Designing a minibinder against a Frigoribacterium phosphatase domain

The starting design is a helical minibinder of 63 residues that rests its first and second helices against the target, a phosphotyrosine protein phosphatase I domain-containing protein from Frigoribacterium. All structures and effects on binding described here come from computer prediction, not laboratory measurement.

Target sequence: MTIPPLVMVCTGNICRSPLAAALVRSATSAAVESFGTSALVGEPPPRPTLKAAESLGLDLSAHRARQLTADVVGRAPLVLALAREHRRAVVSLVPRANRTTFTLREFARLSRLVDPHETARAIASTPDPAERLDRVVALAAAHRGSGVLVTPDEDDVVDPFGLGADVYAKSTAQIVDATNDVLAYLGRALRA

Starting design: DWREYFYRKLKHLDEEMVEEFVYYMLRAFPSKEEIIEFLFDAFKDGDLSKEMLERLLEVVRSR

Predicted starting complex, target first:
């Protein structure tokens, strides 16, 4: 019946992870939450983040930053970190989560490497949405390290905090592009 | 940890983001006095222009 929440992670939980979580949440029936590795607990997103969400038809005005905990990580079927440093922080907190923790852009890239017939077979092999999700995540994870070496610039969503409109636009575009790939890959598995 | 994060962002701070930057500094630092000291240290290290220092101090002191 219920899949535990998918989890998005960045540093402060005010600019990047709330937007990524809202995008995925808007397109699926699955619960999606976001947290910070060093959250500005209780604080809202800055105005440029609220405007970016609004331009995408999303409302982040009720979002308040929350601190990432080991419990949250341990229960999440998938953790998508906005940068390599956040992925490292998650795995340091819960080492066994390594199998289900990726950067957002890494997971988007890995998902494109999976043979669509394998994805379809994994989804068809079980009626349980939680098992479907686990299997398609494992298919993507199997491609980790098998592709062309990438730099942090290809894994990281740029941190726009304190920076100008062009950096906010780049950060937003990176999130939109990666979440579109994630949704294209996970979409049927996330259907109840 | 907060000091290092804010220091890295301060070097490239956009003038239009000063009020929001100060808002979050006031939440993260123990006191205004520590923020003021932090800003002067960055200025003395050459990582903050005089104009930006004055702008930041104006906002910190007004809050």
């Amino acid at each position: 019946m219920t899949i535990p929440p998918l989890v998005m992670v960045c540093t402060g939980n005010i600019c990047r992870s709330p937007l990524a979580a809202a995008l995925v949440r808007s397109a699926t029936s699955a619960a999606v939450e976001s947290f910070g590795t060093s959250a500005l607990v209780g604080e809202p997103p800055p105005r440029p983040t609220l405007k970016a969400a609004e331009s995408l038809g999303l409302d982040l005005s009720a979002h308040r930053a929350r601190q990432l905990t080991a419990d949250v990580v341990g229960r999440a079927p998938l953790v998508l970190a906005l940068a390599r440093e956040h992925r490292r922080a998650v795995v340091s907190l819960v080492p066994r989560a390594n199998r289900t923790t990726f950067t957002l852009r890494e997971f988007a890239r890995l998902s494109r490497l999976v043979d669509p017939h394998e994805t379809a077979r994994a989804i068809a092999s079980t009626p349980d949405p939680a098992e479907r999700l686990d299997r398609v995540v494992a298919l993507a994870a199997a491609h980790r390290g098998s592709g062309v070496l990438v730099t942090p610039d290809e894994d990281d969503v740029v941190d726009p905090f304190g920076l100008g409109a062009d950096v906010y636009a780049k950060s937003t575009a990176q999130i939109v592009d990666a979440t579109n790939d994630v949704l294209a890959y996970l979409g049927r598995a996330l259907r109840a | 940890d907060w000091r290092e994060y804010f220091y890295r962002k301060l070097k490239h701070l956009d003038e239009e983001m000063v009020e929001e930057f100060v808002y979050y500094m006031l939440r993260a630092f123990p006191s205004k006095e520590e923020i003021i000291e932090f800003l002067f240290d960055a200025f003395k290290d050459g990582d903050l222009s005089k104009e930006m220092l004055e702008r930041l101090l104006e906002v910190v002191r007004s809050r």

The binder's Tyr5, Phe6, Lys9, Phe21 and Tyr24 gather around the target's Phe161, and Lys9 forms a salt bridge with target Asp159. In the loop between the helices, the backbone of binder Asp14 hydrogen-bonds to that of target Gly162. Farther along helix 2, binder Tyr23 and Arg27 meet target Glu43. Every replacement is made in the binder, and each mutant is compared with the working design, the best one so far.

1. Problem: What happens with arginine in place of Lys9 in helix 1, phenylalanine in place of Leu13 in the loop and glutamate in place of Phe21 in helix 2? Solution: Predicted binding is greatly reduced, and no reliable pose emerges. Lys9 bonds to the target's Asp159 and the backbone of Phe161, Leu13 lies against target Gly162, and Phe21 against target Phe161. A charge beside that aromatic ring is plausibly costly, though the other replacements may share the blame.

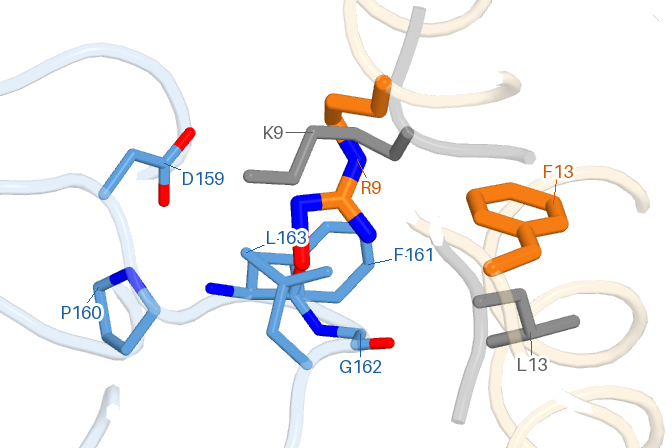
Arginine in place of Lys9 and phenylalanine in place of Leu13 near target Asp159, Phe161 and Gly162, with old side chains gray, new ones orange and target residues blue. The close-ups each come from a single predicted structure, whose polar contacts are dashed; a bond that most other predictions lack is treated as absent in the text.

2. Problem: How does the binder fare with glutamate in place of Asp14 in the loop and alanine in place of Met17 in helix 2? Solution: The result is a large predicted gain, and this mutant becomes the working design. Glu14 keeps the backbone bond to target Gly162 and adds a hydrogen bond to the backbone of Gly164, despite the like charge of target Asp166 nearby. Ala17 gives up methionine's contact with target Pro48 but stays against Gly162. Elsewhere, binder Arg8 gains a salt bridge with target Glu85, Lys9 packs against target Asp159, and Asp1 makes a backbone hydrogen bond with target Ser38. Longer reach at 14 and less bulk at 17 may together seat the binder better.

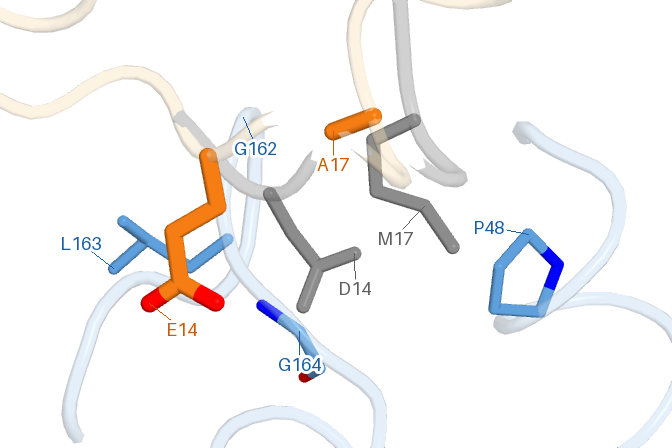
Glutamate in place of Asp14 and alanine in place of Met17 beside target Pro48, Gly162, Leu163 and Gly164.

3. Problem: What comes of arginine in place of Glu14 in the loop and lysine in place of Arg27 in helix 2? Solution: The pair is predicted to be harmful. Arg14 makes a salt bridge with target Asp166 but lacks glutamate's hydrogen bond to Gly164. Lys27 still touches target Glu43, without arginine's salt bridge. Binder Phe6 also leaves target Leu40, and binder Glu16 loses its bond to the backbone of target Ala165. The new charge pair apparently cannot offset these losses.

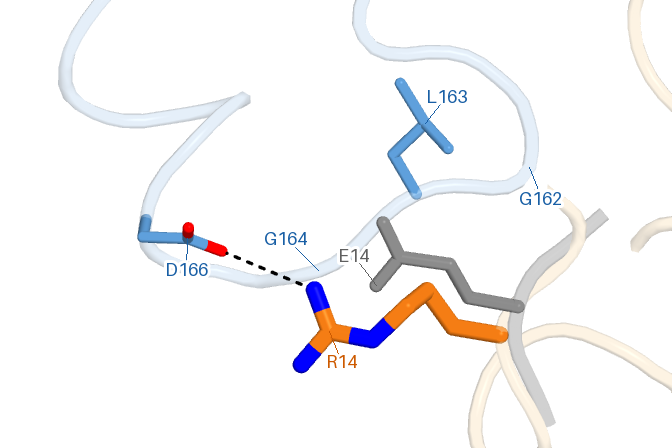
Arginine in place of Glu14 beside target Gly162, Leu163, Gly164 and Asp166.

4. Problem: What is the effect of serine in place of Asp1 at the amino terminus, asparagine in place of His12 in helix 1 and aspartate in place of Glu20 in helix 2? Solution: Predicted binding is reduced. Ser1 loses the backbone bond with target Ser38, and the shorter Asp20 loses the salt bridge to target Arg47. Asn12, like histidine, only grazes target Gly162 and Leu163. Which replacement matters cannot be told from this mutant.

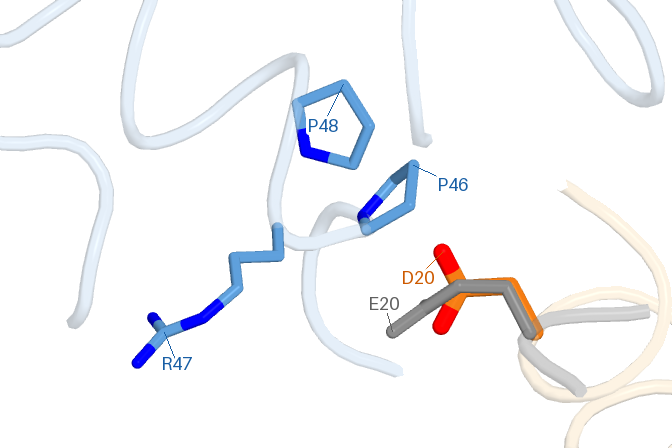
Aspartate in place of Glu20 near target Pro46, Arg47 and Pro48.

5. Problem: How does helix 2 respond to aspartate in place of Glu16, asparagine in place of Glu20 and proline in place of Phe21? Solution: A large predicted loss follows. Asp16 lets go of target Gly164 and Ala165, while Asn20 trades the salt bridge with target Arg47 for contact with Pro46. Pro21 still meets target Phe161, but proline has no aromatic ring and tends to distort helices. That may explain why binder Lys9, on the neighboring helix, loses its bond to the backbone of target Asp159.

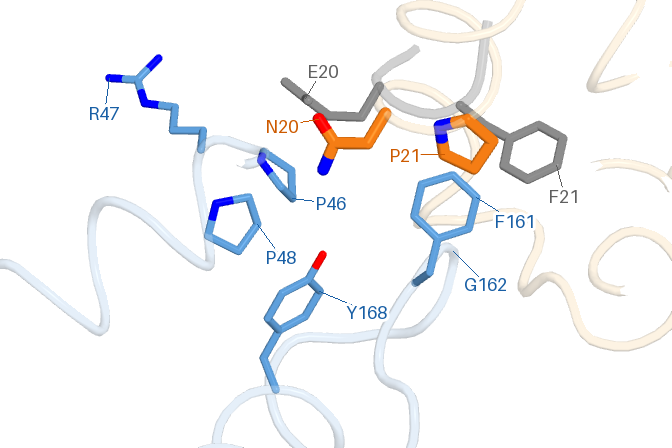
Asparagine in place of Glu20 and proline in place of Phe21 near target Pro46, Arg47, Phe161 and Gly162.

6. Problem: What about tyrosine in place of Arg8 in helix 1 and glutamate in place of Tyr23 in helix 2? Solution: These are predicted to be strongly deleterious, leaving the binder's placement uncertain. Tyrosine cannot reproduce the salt bridge from Arg8 to target Glu85. Tyr23 only brushes target Glu43 and Pro44, but a glutamate there might be repelled by Glu43.

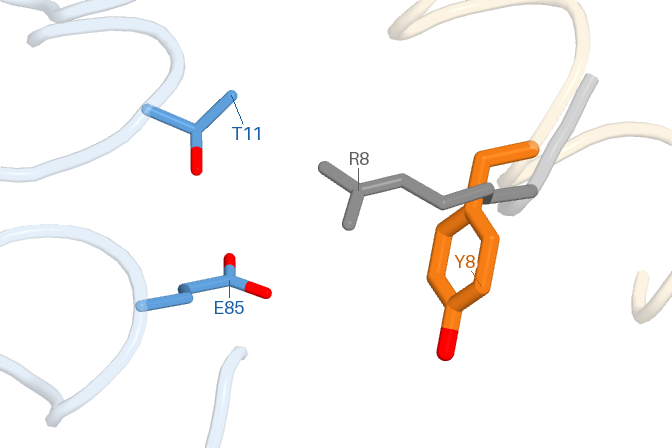
Tyrosine in place of Arg8 near target Thr11 and Glu85.

7. Problem: Where do lysine in place of Glu20 and tyrosine in place of Arg27, both in helix 2, leave the design? Solution: Predicted binding is sharply reduced, with no dependable pose. Glu20 pairs with target Arg47, and Arg27 with target Glu43. Tyrosine removes one charge and lysine reverses the other, probably adding repulsion from Arg47.

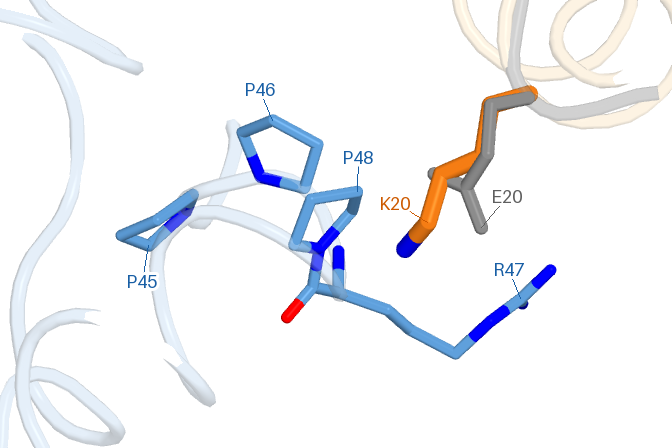
Lysine in place of Glu20, overlaid on the earlier design's pose near target Pro46, Arg47 and Pro48.

8. Problem: What follows from tyrosine in place of Arg8 in helix 1 and serine in place of Ala17 in helix 2? Solution: The combination is predicted to be very harmful. Ser17 stays against target Gly162 and adds a hydrogen bond to the backbone of Leu163, but Tyr8 loses the link to target Glu85 and finds no lasting substitute. Both mutants with Tyr8 fare badly, which suggests that the arginine matters, although neither tests it alone.

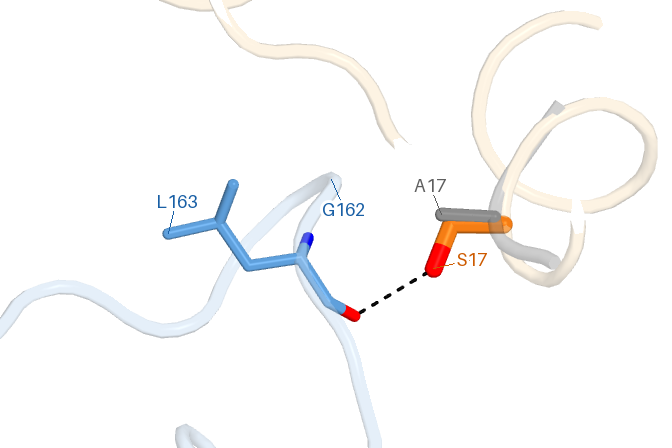
Serine in place of Ala17 beside target Gly162 and Leu163.

9. Problem: How do tyrosine in place of Asp1 at the terminus, methionine in place of Glu14 in the loop and serine in place of Tyr24 in helix 2 affect the binder? Solution: They bring a large predicted loss, and the pose is unresolved. Tyr24 lies among target Ile14, Leu40, Glu43, Pro46 and Phe161 and hydrogen-bonds to the backbone of Pro44. Serine would leave much of that space empty. Methionine is also poorly suited to glutamate's bond with target Gly164, and the effect of Tyr1 near target Ser38 is unknown.

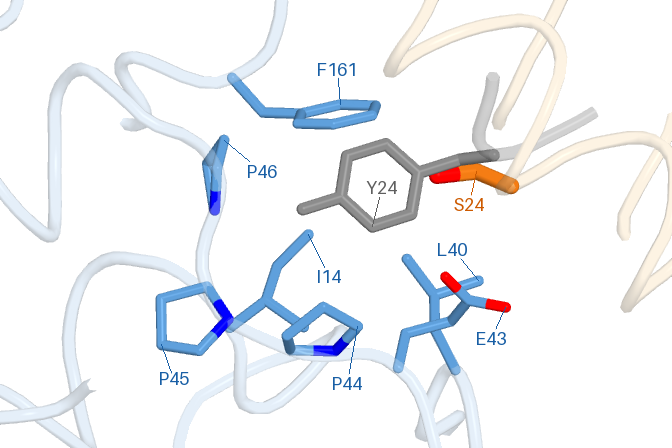
Serine in place of Tyr24 among target Ile14, Leu40, Glu43, Pro44, Pro46 and Phe161.

10. Problem: What results from tyrosine in place of Phe6 in helix 1, with tryptophan in place of Glu20 and histidine in place of Arg27 in helix 2? Solution: Predicted binding is much reduced, and the mutant cannot be placed with confidence. Phe6 rests on target Leu40 and Phe161, a nonpolar setting that may not suit a hydroxyl. Bulky tryptophan and mostly uncharged histidine are unlikely to maintain the salt bridges to target Arg47 and Glu43, respectively.

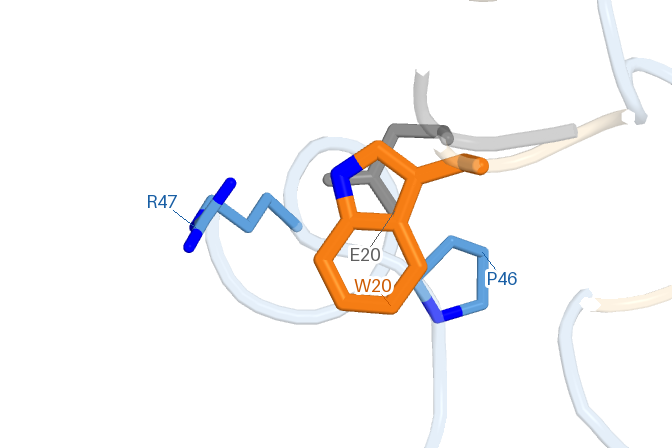
Tryptophan in place of Glu20 near target Pro46 and Arg47.

11. Problem: What does helix 2 make of lysine in place of Glu20 and phenylalanine in place of Tyr24? Solution: The pair is predicted to be highly deleterious, with no trustworthy pose. Phenylalanine keeps the ring but lacks the hydroxyl for bonding to the backbone of target Pro44. Lys20 again puts a positive charge near target Arg47, so the hydroxyl's own worth remains uncertain.

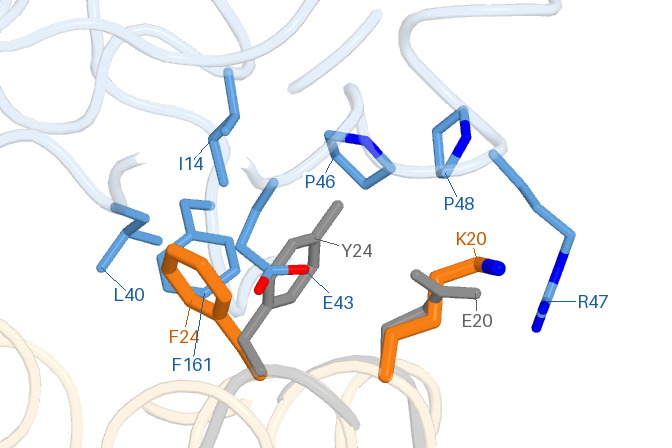
Phenylalanine in place of Tyr24 and lysine in place of Glu20, overlaid on the earlier design's pose near target Leu40, Glu43, Arg47 and Phe161.

12. Problem: What happens with aspartate in place of Glu20 and methionine in place of Ala28 in helix 2, plus arginine in place of Phe40 in helix 3? Solution: Predicted binding is improved, and all three replacements pass into the working design. Met28 reaches target Leu40, which alanine does not, and binder Tyr5 gains contact with target Gly12. Binder position 40 stays off the interface. Asp20 gives up the salt bridge with target Arg47, so that bridge appears dispensable. The added nonpolar packing is a plausible source of the gain, but it is not isolated.

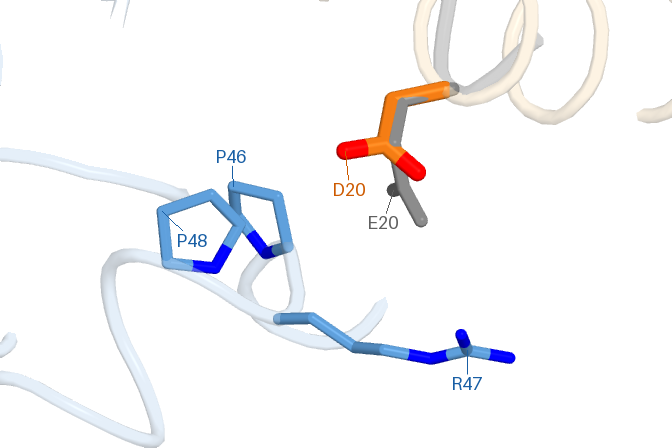
Aspartate in place of Glu20 beside target Pro46, Arg47 and Pro48.

13. Problem: What is the effect of serine in place of Asp1 at the terminus and asparagine in place of Leu26 in helix 2? Solution: Predicted binding is essentially unchanged, and the working design stays as it is. Ser1 makes a backbone hydrogen bond with target Ser38, which Asp1 now only skims. A bond at a chain end, often mobile, may be worth little. Neither residue at 26 engages the target.

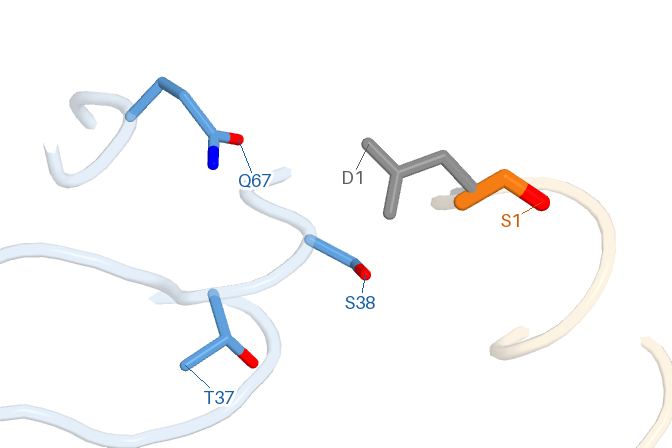
Serine in place of Asp1 near target Thr37, Ser38 and Gln67.

14. Problem: How does serine in place of Asp1 fare alongside isoleucine in place of Leu57 and threonine in place of Val59, both in helix 4? Solution: The set is predicted to be about neutral and is not carried forward. Ser1 again bonds with target Ser38. The helix 4 positions have no lasting contact with the target before or after, which probably explains their tolerance.

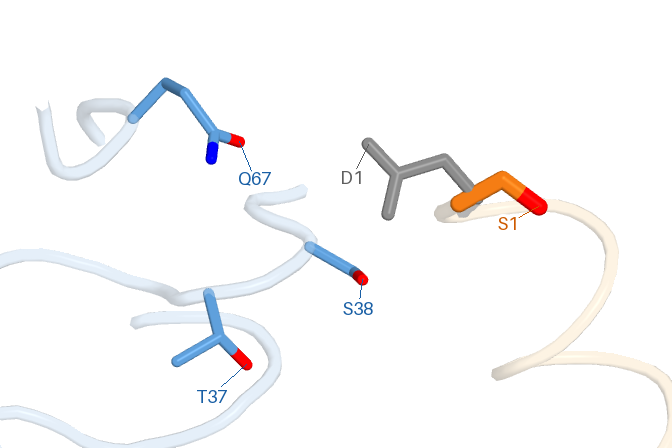
Serine in place of Asp1, with target Thr37, Ser38 and Gln67 alongside.

15. Problem: What comes of proline in place of Trp2 in helix 1, asparagine in place of Leu26 in helix 2 and aspartate in place of Glu51 in helix 4? Solution: The outcome is a predicted loss. Trp2 lightly touches target Ser38, Ala39 and Leu40, whereas Pro2 brushes only Leu40. Binder Tyr5 loses target Gly12, though binder Tyr23 gains a hydrogen bond to target Glu43. Positions 26 and 51 remain off the interface and Asn26 is tolerated in mutant 13, so proline is the likeliest cause.

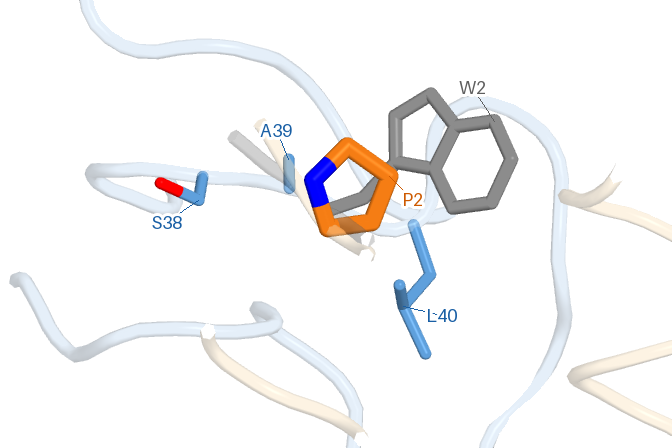
Proline in place of Trp2 beside target Ser38, Ala39 and Leu40.

16. Problem: What about serine in place of Asp1 and proline in place of Trp2 at the start of the chain, with glutamate in place of Asp45 in helix 3? Solution: Predicted binding is greatly reduced. Positions 1 and 2 lose their light hold on the target, and binder position 45 has none either way. Binder Tyr5 picks up target Leu40, but both it and Lys9 lose hydrogen bonds to target Asp159. Since Ser1 is tolerated in mutants 13 and 14, the proline may be shifting helix 1.

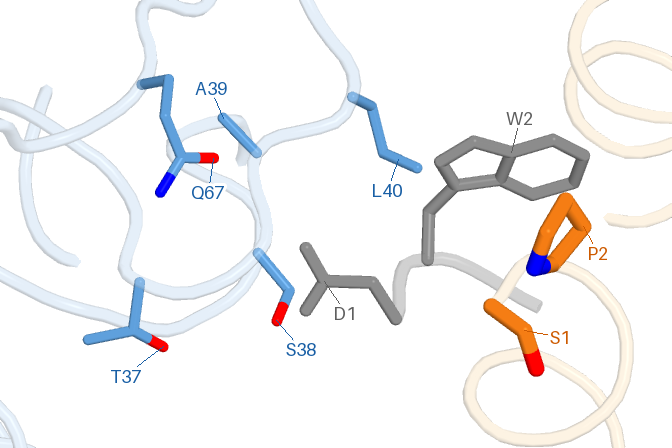
Serine in place of Asp1 and proline in place of Trp2 near target Ser38, Ala39 and Leu40.

The best design is mutant 12, whose predicted binding is greatly improved over the start and whose modelled interface is confident. It carries Glu14, Ala17, Asp20, Met28 and Arg40.

Final design: DWREYFYRKLKHLEEEAVEDFVYYMLRMFPSKEEIIEFLRDAFKDGDLSKEMLERLLEVVRSR

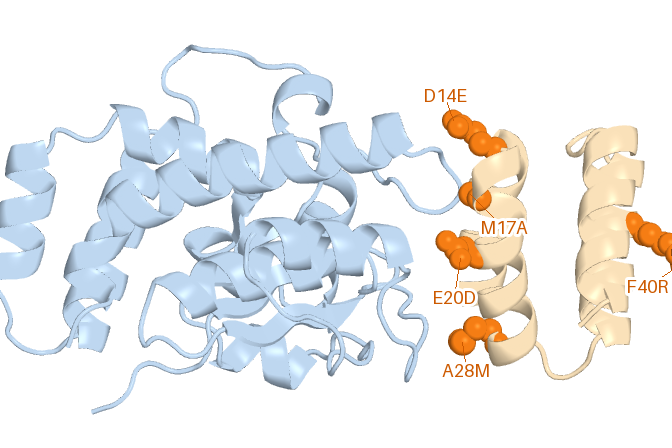
The whole final complex, with the target pale blue, the binder pale orange and side chains that differ from the start as orange spheres.

For this target, the predictions favor a binder that surrounds the target's Phe161 with aromatic side chains at binder positions 5, 6, 21 and 24, with Tyr5 and Lys9 also bonding to target Asp159. Along the target's loop from Gly162 to Gly164, they favor glutamate at binder position 14 together with a small alanine at 17, flanked by Leu13 and Glu16. Arginines at binder positions 8 and 27 match target Glu85 and Glu43, and methionine at 28 packs against target Leu40. Binder position 20 can hold either acidic residue, while position 1 tolerates serine.

The predictions argue against proline at binder positions 2 or 21, lysine or tryptophan at 20, and giving up Arg8, Phe21, Tyr24 or Arg27, though each of these is seen only in combination with other replacements. A new hydrogen bond or salt bridge does not by itself promise a predicted gain, especially when established contacts are lost along the way.